# Designing a nanobody against a DALR anticodon-binding domain

An arginine projects from a helix of the target, a DALR anticodon-binding domain-containing protein from Veillonella. Its side chain combines a greasy stem with a positively charged tip.

Target sequence: ELVQAYTRMYNLVKDVEYTGVNSDLLKEDAENELFEAASKASEASSAAWEAGDYDAVVAVPATLVPAINKFFVDVMVMDKDEAIKANRLQLVRLAY

Starting nanobody: EVQLVESGGGLVQAGGSLRLSCVASGILIEDNYVAWYRQPPGNERDWVATILNEKTNYADSVKGRFTVSRDNAKNTLYLQMNSLEPEDTATYYCWDADHDIWGQGTLVTVSS

In silico complex, binder last:
Amino acid sequence: ELVQAYTRMYNLVKDVEYTGVNSDLLKEDAENELFEAASKASEASSAAWEAGDYDAVVAVPATLVPAINKFFVDVMVMDKDEAIKANRLQLVRLAY
Amino acid sequence: EVQLVESGGGLVQAGGSLRLSCVASGILIEDNYVAWYRQPPGNERDWVATILNEKTNYADSVKGRFTVSRDNAKNTLYLQMNSLEPEDTATYYCWDADHDIWGQGTLVTVSS
């Protein structure tokens, strides 16, 4: 489950450079939830790294799986609106 | 041996319809993020349609004319193409994002 979700994300964003998520373009509840979860995960990972708690660092990716799964069920990343599509790919890149 | 095999392409008059199939073997596509792309002659591959679970999305150029669906019992992805236009002429590919696997393509030619 974790491996499948992260493999899908990698394949979607392997050629996408992260430039930032525009929060004004987040339309679906699942988009907002993933953005919040990814932001929290980034903070938790940084805090654990600085504290030398490397077991906690490696555990962080699993904490995102519920939000990632909901995102892929509820949100179509390849939206017809290019700005929405680009922003959704930025969000996936952030969570990856 | 994992593969996706497209079929159903051919020559059709403008305004006509075709249904493309993409049969998966060696993997199950049931819960996967799968898509149709097309490559017009001399151009890059363009996204056409995506399906994940029951959710579908379409490129503007095909919305209302094309329908993507999946038959999990047959492990097959379909693209129903209606009201075809000469601009739809392309090689159509299916793609499974979960495994990063492409089919070899099926040629659709729409004549006026």

All structures and binding effects here, however believable, are computed rather than measured. Numbering runs sequentially along each chain, not by an antibody scheme, and residues are the binder's unless marked as the target's. Each round mutates the incumbent, the best design so far.

## Round 1

The starting nanobody has no reliable placement on the target, so its contacts are unknown. Where does Y33F + K55R, in CDR1 and CDR2, land relative to it?

Result: Below it in predicted binding. The variant cannot be placed either, so no contacts explain the drop.

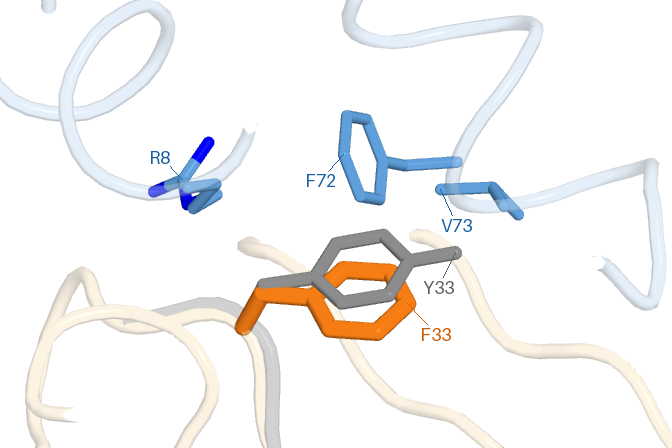
Y33F near target R8, F72 and V73, with the old binder overlaid on the new pose (old side chain gray, new orange, target blue). Dashes in these pictures mark polar contacts in a single prediction; the discussion ignores those that don't recur across predictions.

## Round 2

A97, in CDR3, likewise has no known partners. True or false: A97L weakens binding.

Result: False, predicted binding strengthens, and this becomes the incumbent. A defined complex appears, with L97 against target R8, N11 and L12 and a backbone hydrogen bond to target N11. Leucine probably fills space that alanine cannot reach.

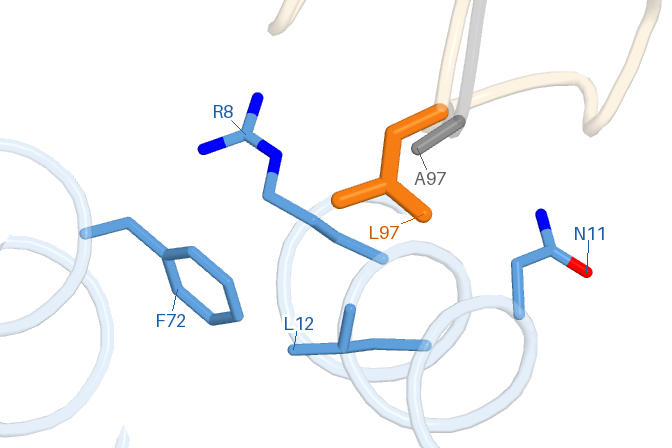
A97L beside target R8, N11, L12 and F72.

## Round 3

D31 has a backbone hydrogen bond to target R8, L97 rests against target R8, N11 and L12, and H99 grazes target N11. Is the effect of D31G + L97S + H99L on affinity positive, negative or null?

Result: Strongly negative, as modelled. The complex becomes uncertain. Losing leucine's greasy bulk is a plausible cause, though the other mutations may contribute.

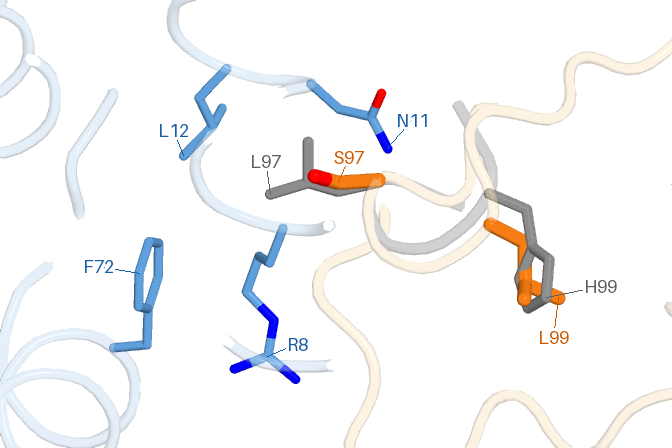
L97S and H99L with target R8, N11, L12 and F72.

## Round 4

K55 leans on target V73, while N57 meets target M76 and Y58 just brushes it. Say we introduce K55R + N57F + Y58M: gain, loss or no real change?

Result: A large predicted loss. No dependable docking remains. Bulkier side chains at 55 and 57 may crowd this edge.

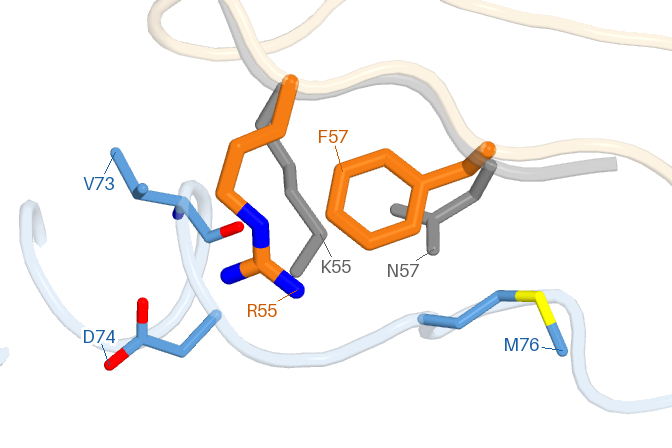
K55R and N57F, overlaid on the earlier pose, near target V73, D74 and M76.

## Round 5

N32 and D98 both hydrogen-bond to target Q4. D98 also makes a salt bridge to target R8 and a backbone hydrogen bond to target N11. Where does N32D + D98N land relative to the incumbent?

Result: Below it, by prediction. N98 keeps the backbone bond and touches target R8 but forms no salt bridge. D32 has no stable partner, and D31 loses its backbone bond to target R8. The missing charge pair may be responsible, but neither mutation is isolated.

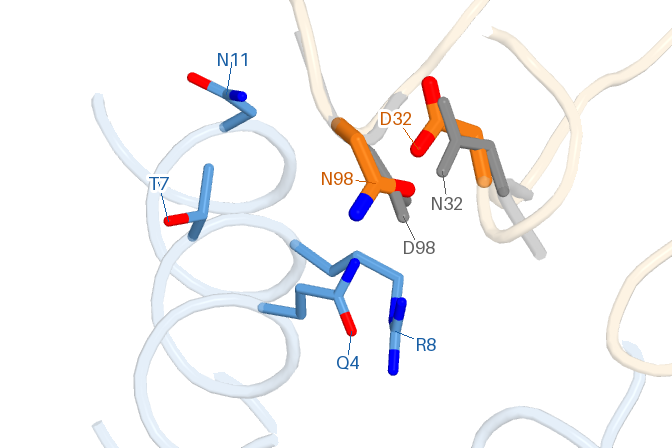
D98N and N32D with target Q4, T7, R8 and N11.

## Round 6

L97 nestles among target R8, N11 and L12. True or false: L97G makes a weaker binder.

Result: True, it is predicted to be far weaker. The nanobody loses its defined position. This lone mutation suggests that the leucine side chain anchors the interface, although glycine may also loosen the loop.

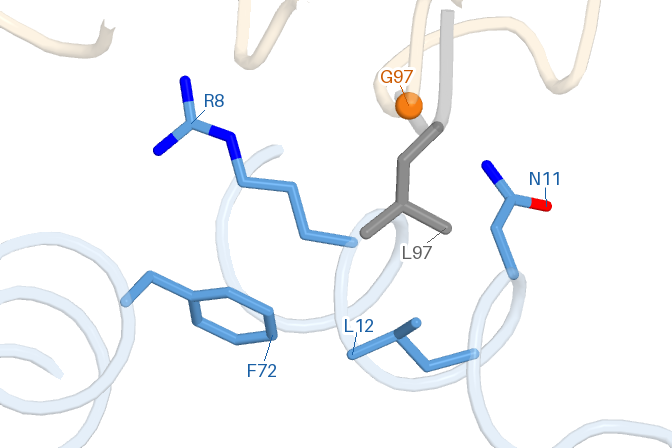
L97G facing target R8, N11, L12 and F72.

## Round 7

L52 lies against target F72 and V73, and L97 against target R8, N11 and L12. Is the effect of L52I + L97V positive, negative or null?

Result: Negative for computed affinity. The binding arrangement is unresolved. Both replacements stay hydrophobic but branch nearer the backbone, so shape probably matters at one or both positions.

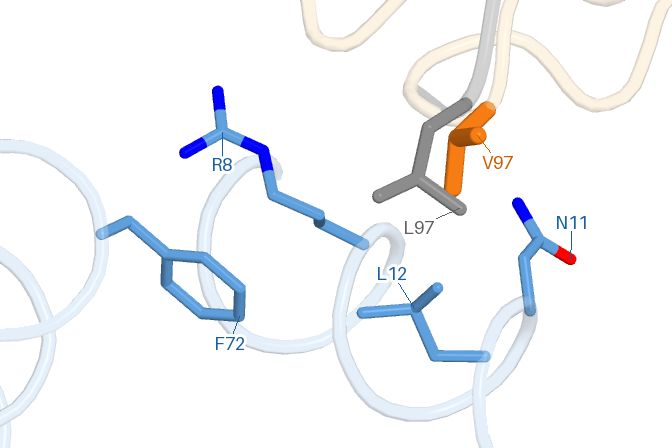
L97V among target R8, N11, L12 and F72.

## Round 8

H99 only skims target N11. Say we engineer in H99Y: gain, loss or no real change?

Result: No real change in predicted binding, so H99 stays. Tyrosine makes the same glancing contact, and D31 gains a backbone hydrogen bond to target Q4. Position 99 seems peripheral.

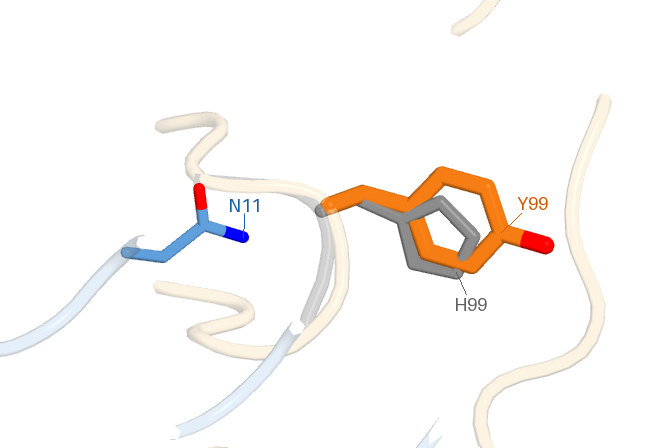
H99Y next to target N11.

## Round 9

N32 hydrogen-bonds to target Q4, and N57 rests on target M76. Where does N32D + N57H land relative to the incumbent?

Result: Above it in predicted binding, and both mutations carry forward. The old contacts survive, and H57 adds a hydrogen bond to the backbone of target V73. D31 gains a backbone bond to target Q4, and L52 reaches target R8. Histidine's ability to both pack and bond may help, though the credit cannot be divided.

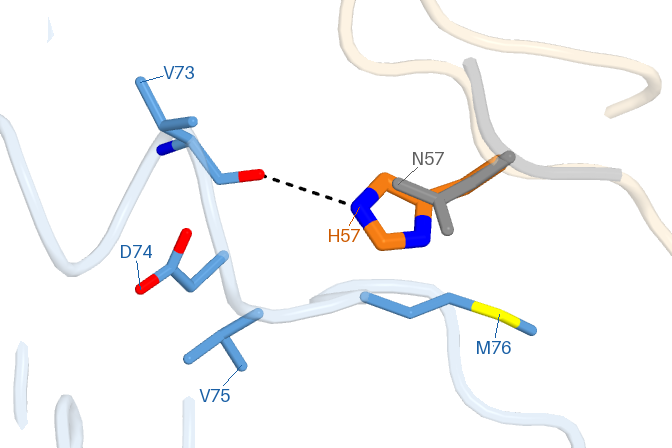
N57H alongside target V73, D74, V75 and M76.

## Round 10

Y58 brushes target M76, while D100 touches target N11 and forms a salt bridge with target K14. True or false: Y58R + D100E weakens binding.

Result: False; modelled binding barely shifts, and the incumbent stays. Both new residues repeat the old contacts, suggesting that either acid can pair with the target lysine.

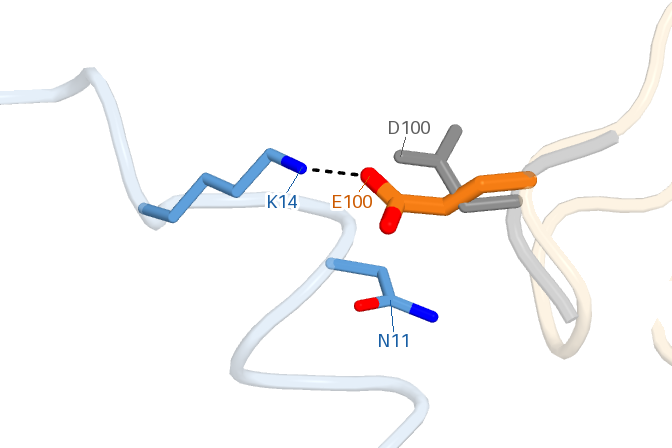
D100E with target N11 and K14.

## Round 11

K55 contacts target V73, and D98 bonds with target Q4, R8 and N11. Is the effect of K55Y + D98L on affinity positive, negative or null?

Result: Negative, by a wide predicted margin. No trustworthy complex emerges. Leucine cannot replace aspartate's charge pairing, a likely cost, though tyrosine may also fit poorly.

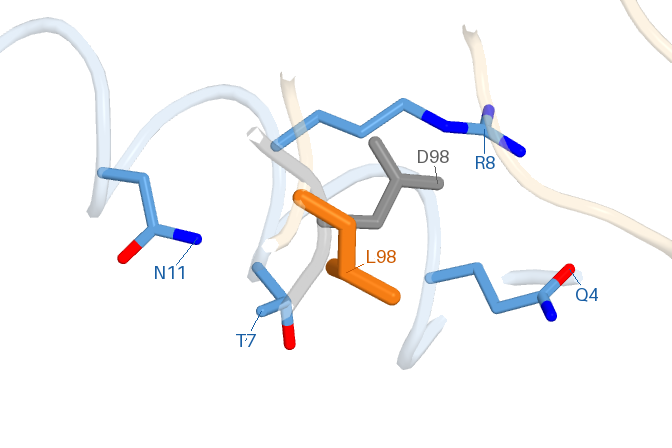
D98L near target Q4, T7, R8 and N11.

## Round 12

L52 sits against target R8, F72 and V73, and L97 against target R8, N11 and L12. Say we make L52F + L97F: gain, loss or no real change?

Result: A large loss in computed binding. F52 adds target N69, while F97 keeps its backbone bond to target N11 but stops packing there. D98 gains packing against target Q4, yet backbone bonds from D31 to target R8 and D98 to target N11 disappear. The rings may push neighbouring loops out of position.

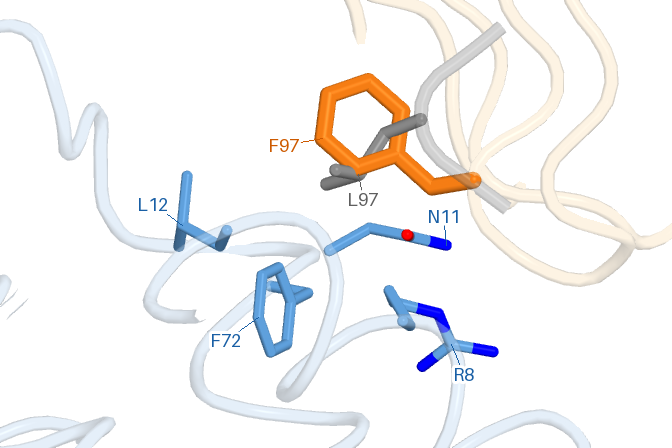
L97F beside target R8, N11, L12 and F72.

## Round 13

D31 makes backbone hydrogen bonds to target Q4 and R8, V34 has no lasting target contact, and N53 grazes target V73. Where does D31T + V34L + N53M land relative to the incumbent?

Result: Above it, as predicted binding improves, and all three are kept. T31 retains the backbone bonds and adds a hydrogen bond to target Q4, while L34 and M53 make no consistent contact. Threonine's hydroxyl may explain the gain, but indirect effects from the other two remain possible.

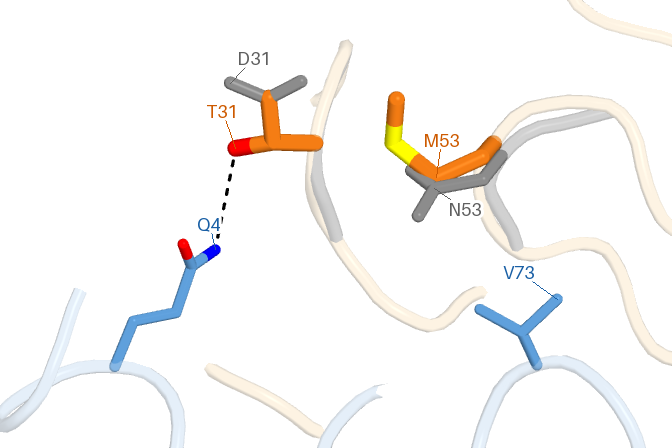
D31T and N53M with target Q4 and V73.

## Round 14

D100 touches target N11 and pairs with target K14. True or false: D100V makes a weaker binder.

Result: True, predicted binding weakens. Valine still meets target N11 but cannot form the salt bridge, which points to a role for negative charge.

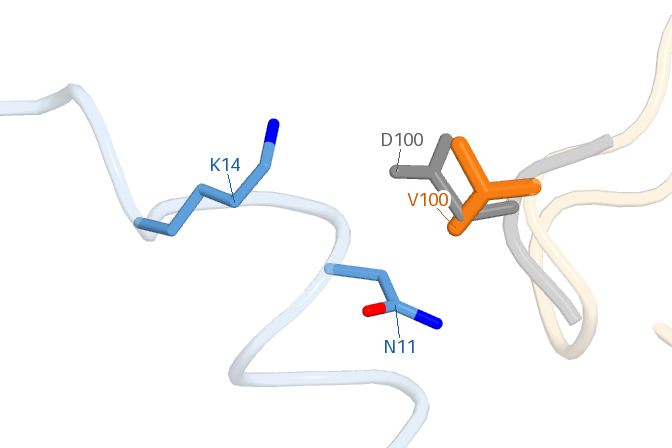
D100V near target N11 and K14.

## Round 15

T31 bonds with target Q4 and R8, and D98 engages both of those plus target N11. Is the effect of T31V + D98G positive, negative or null?

Result: Sharply negative for expected affinity. The nanobody can no longer be reliably placed, plausibly because both side chains lose their polar groups.

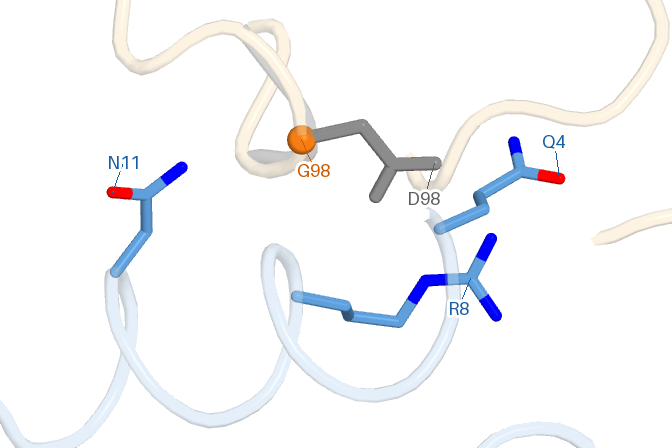
D98G, overlaid on the earlier pose, with target Q4, R8 and N11.

## Round 16

Y33 lies on target R8 and F72, Y58 skims target M76, and L97 contacts target R8, N11 and L12. Say we introduce Y33F + Y58K + L97G: gain, loss or no real change?

Result: A large predicted loss. F33 and K58 preserve the old contacts, but G97 retains only the backbone bond to target N11. D32 loses its bond to target Q4 and D98 its packing against target R8, while D60 newly touches target K80 and W95 target N11. Round 6 suggests that L97G alone could account for the drop.

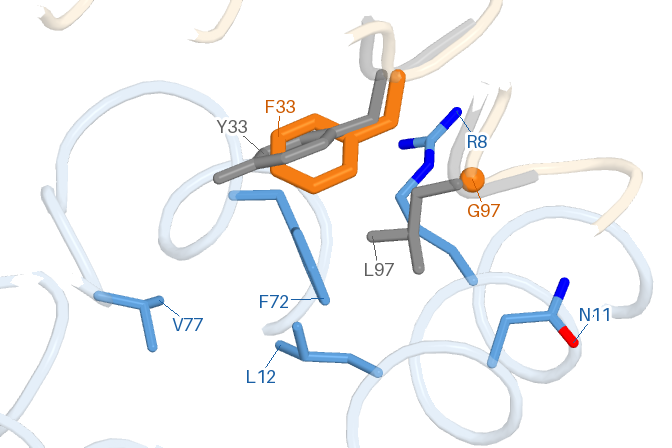
L97G and Y33F among target R8, N11, L12, F72 and V77.

## Round 17

D32 hydrogen-bonds to target Q4, and L52 presses against target R8, F72 and V73. Where does D32G + L52K land relative to the incumbent?

Result: Far below it in modelled binding. No clear docking survives. Lysine would bring positive charge to a greasy patch beside the target arginine, and glycine removes a hydrogen-bonding side chain; either could hurt.

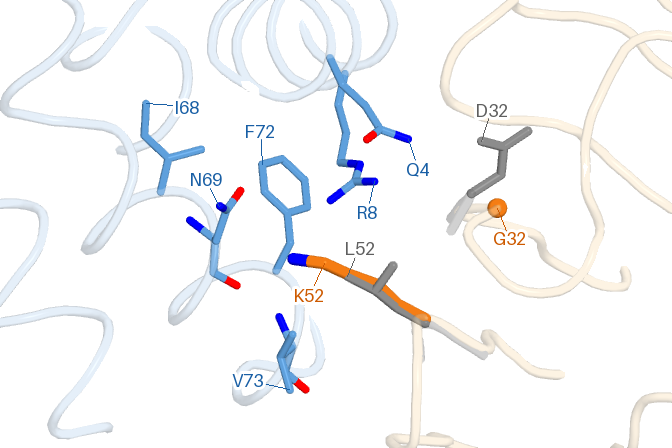
L52K and D32G, overlaid on the earlier pose, near target Q4, R8, F72 and V73.

## What this target wants

The best design comes from round 13 and carries D31T + N32D + V34L + N53M + N57H + A97L. Its predicted binding is far better than the start's, with moderate confidence in the modelled interface.

Final sequence: EVQLVESGGGLVQAGGSLRLSCVASGILIETDYLAWYRQPPGNERDWVATILMEKTHYADSVKGRFTVSRDNAKNTLYLQMNSLEPEDTATYYCWDLDHDIWGQGTLVTVSS

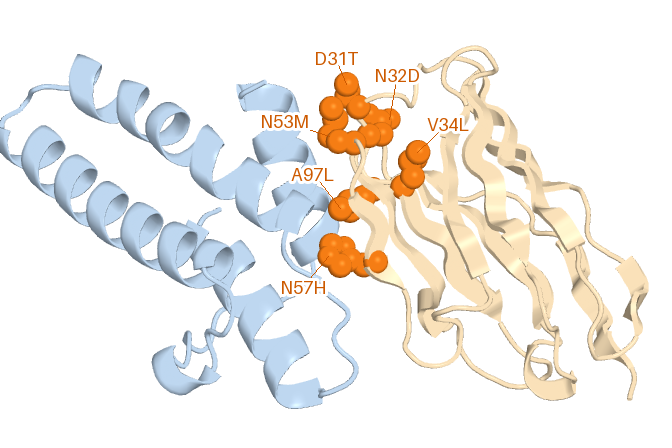
The whole final complex, target pale blue and binder pale orange, with side chains that differ from the start as orange spheres.

The predictions favor surrounding target R8 with both greasy and charged partners. The clearest preference is leucine at 97, against target R8, N11 and L12. Y33 and L52 supply a ring and an aliphatic chain spanning target R8 and F72, while D98 supplies negative charge for target R8.

Around this centre, they favor small hydrogen-bonding side chains at 31 and 32 for target Q4, and either acid at 100 for target K14. Along the other edge, K55 meets target V73, and framework W47 covers target M76 and M78. H57 also rests on target M76, and in the final model it bonds to the backbone of target D74 rather than V73.

The predictions argue directly against glycine at 97 and valine at 100. Less conclusively, since these mutations come in combinations, they also disfavor removing the charge at 98 or trading the leucines at 52 and 97 for polar, aromatic or differently branched side chains.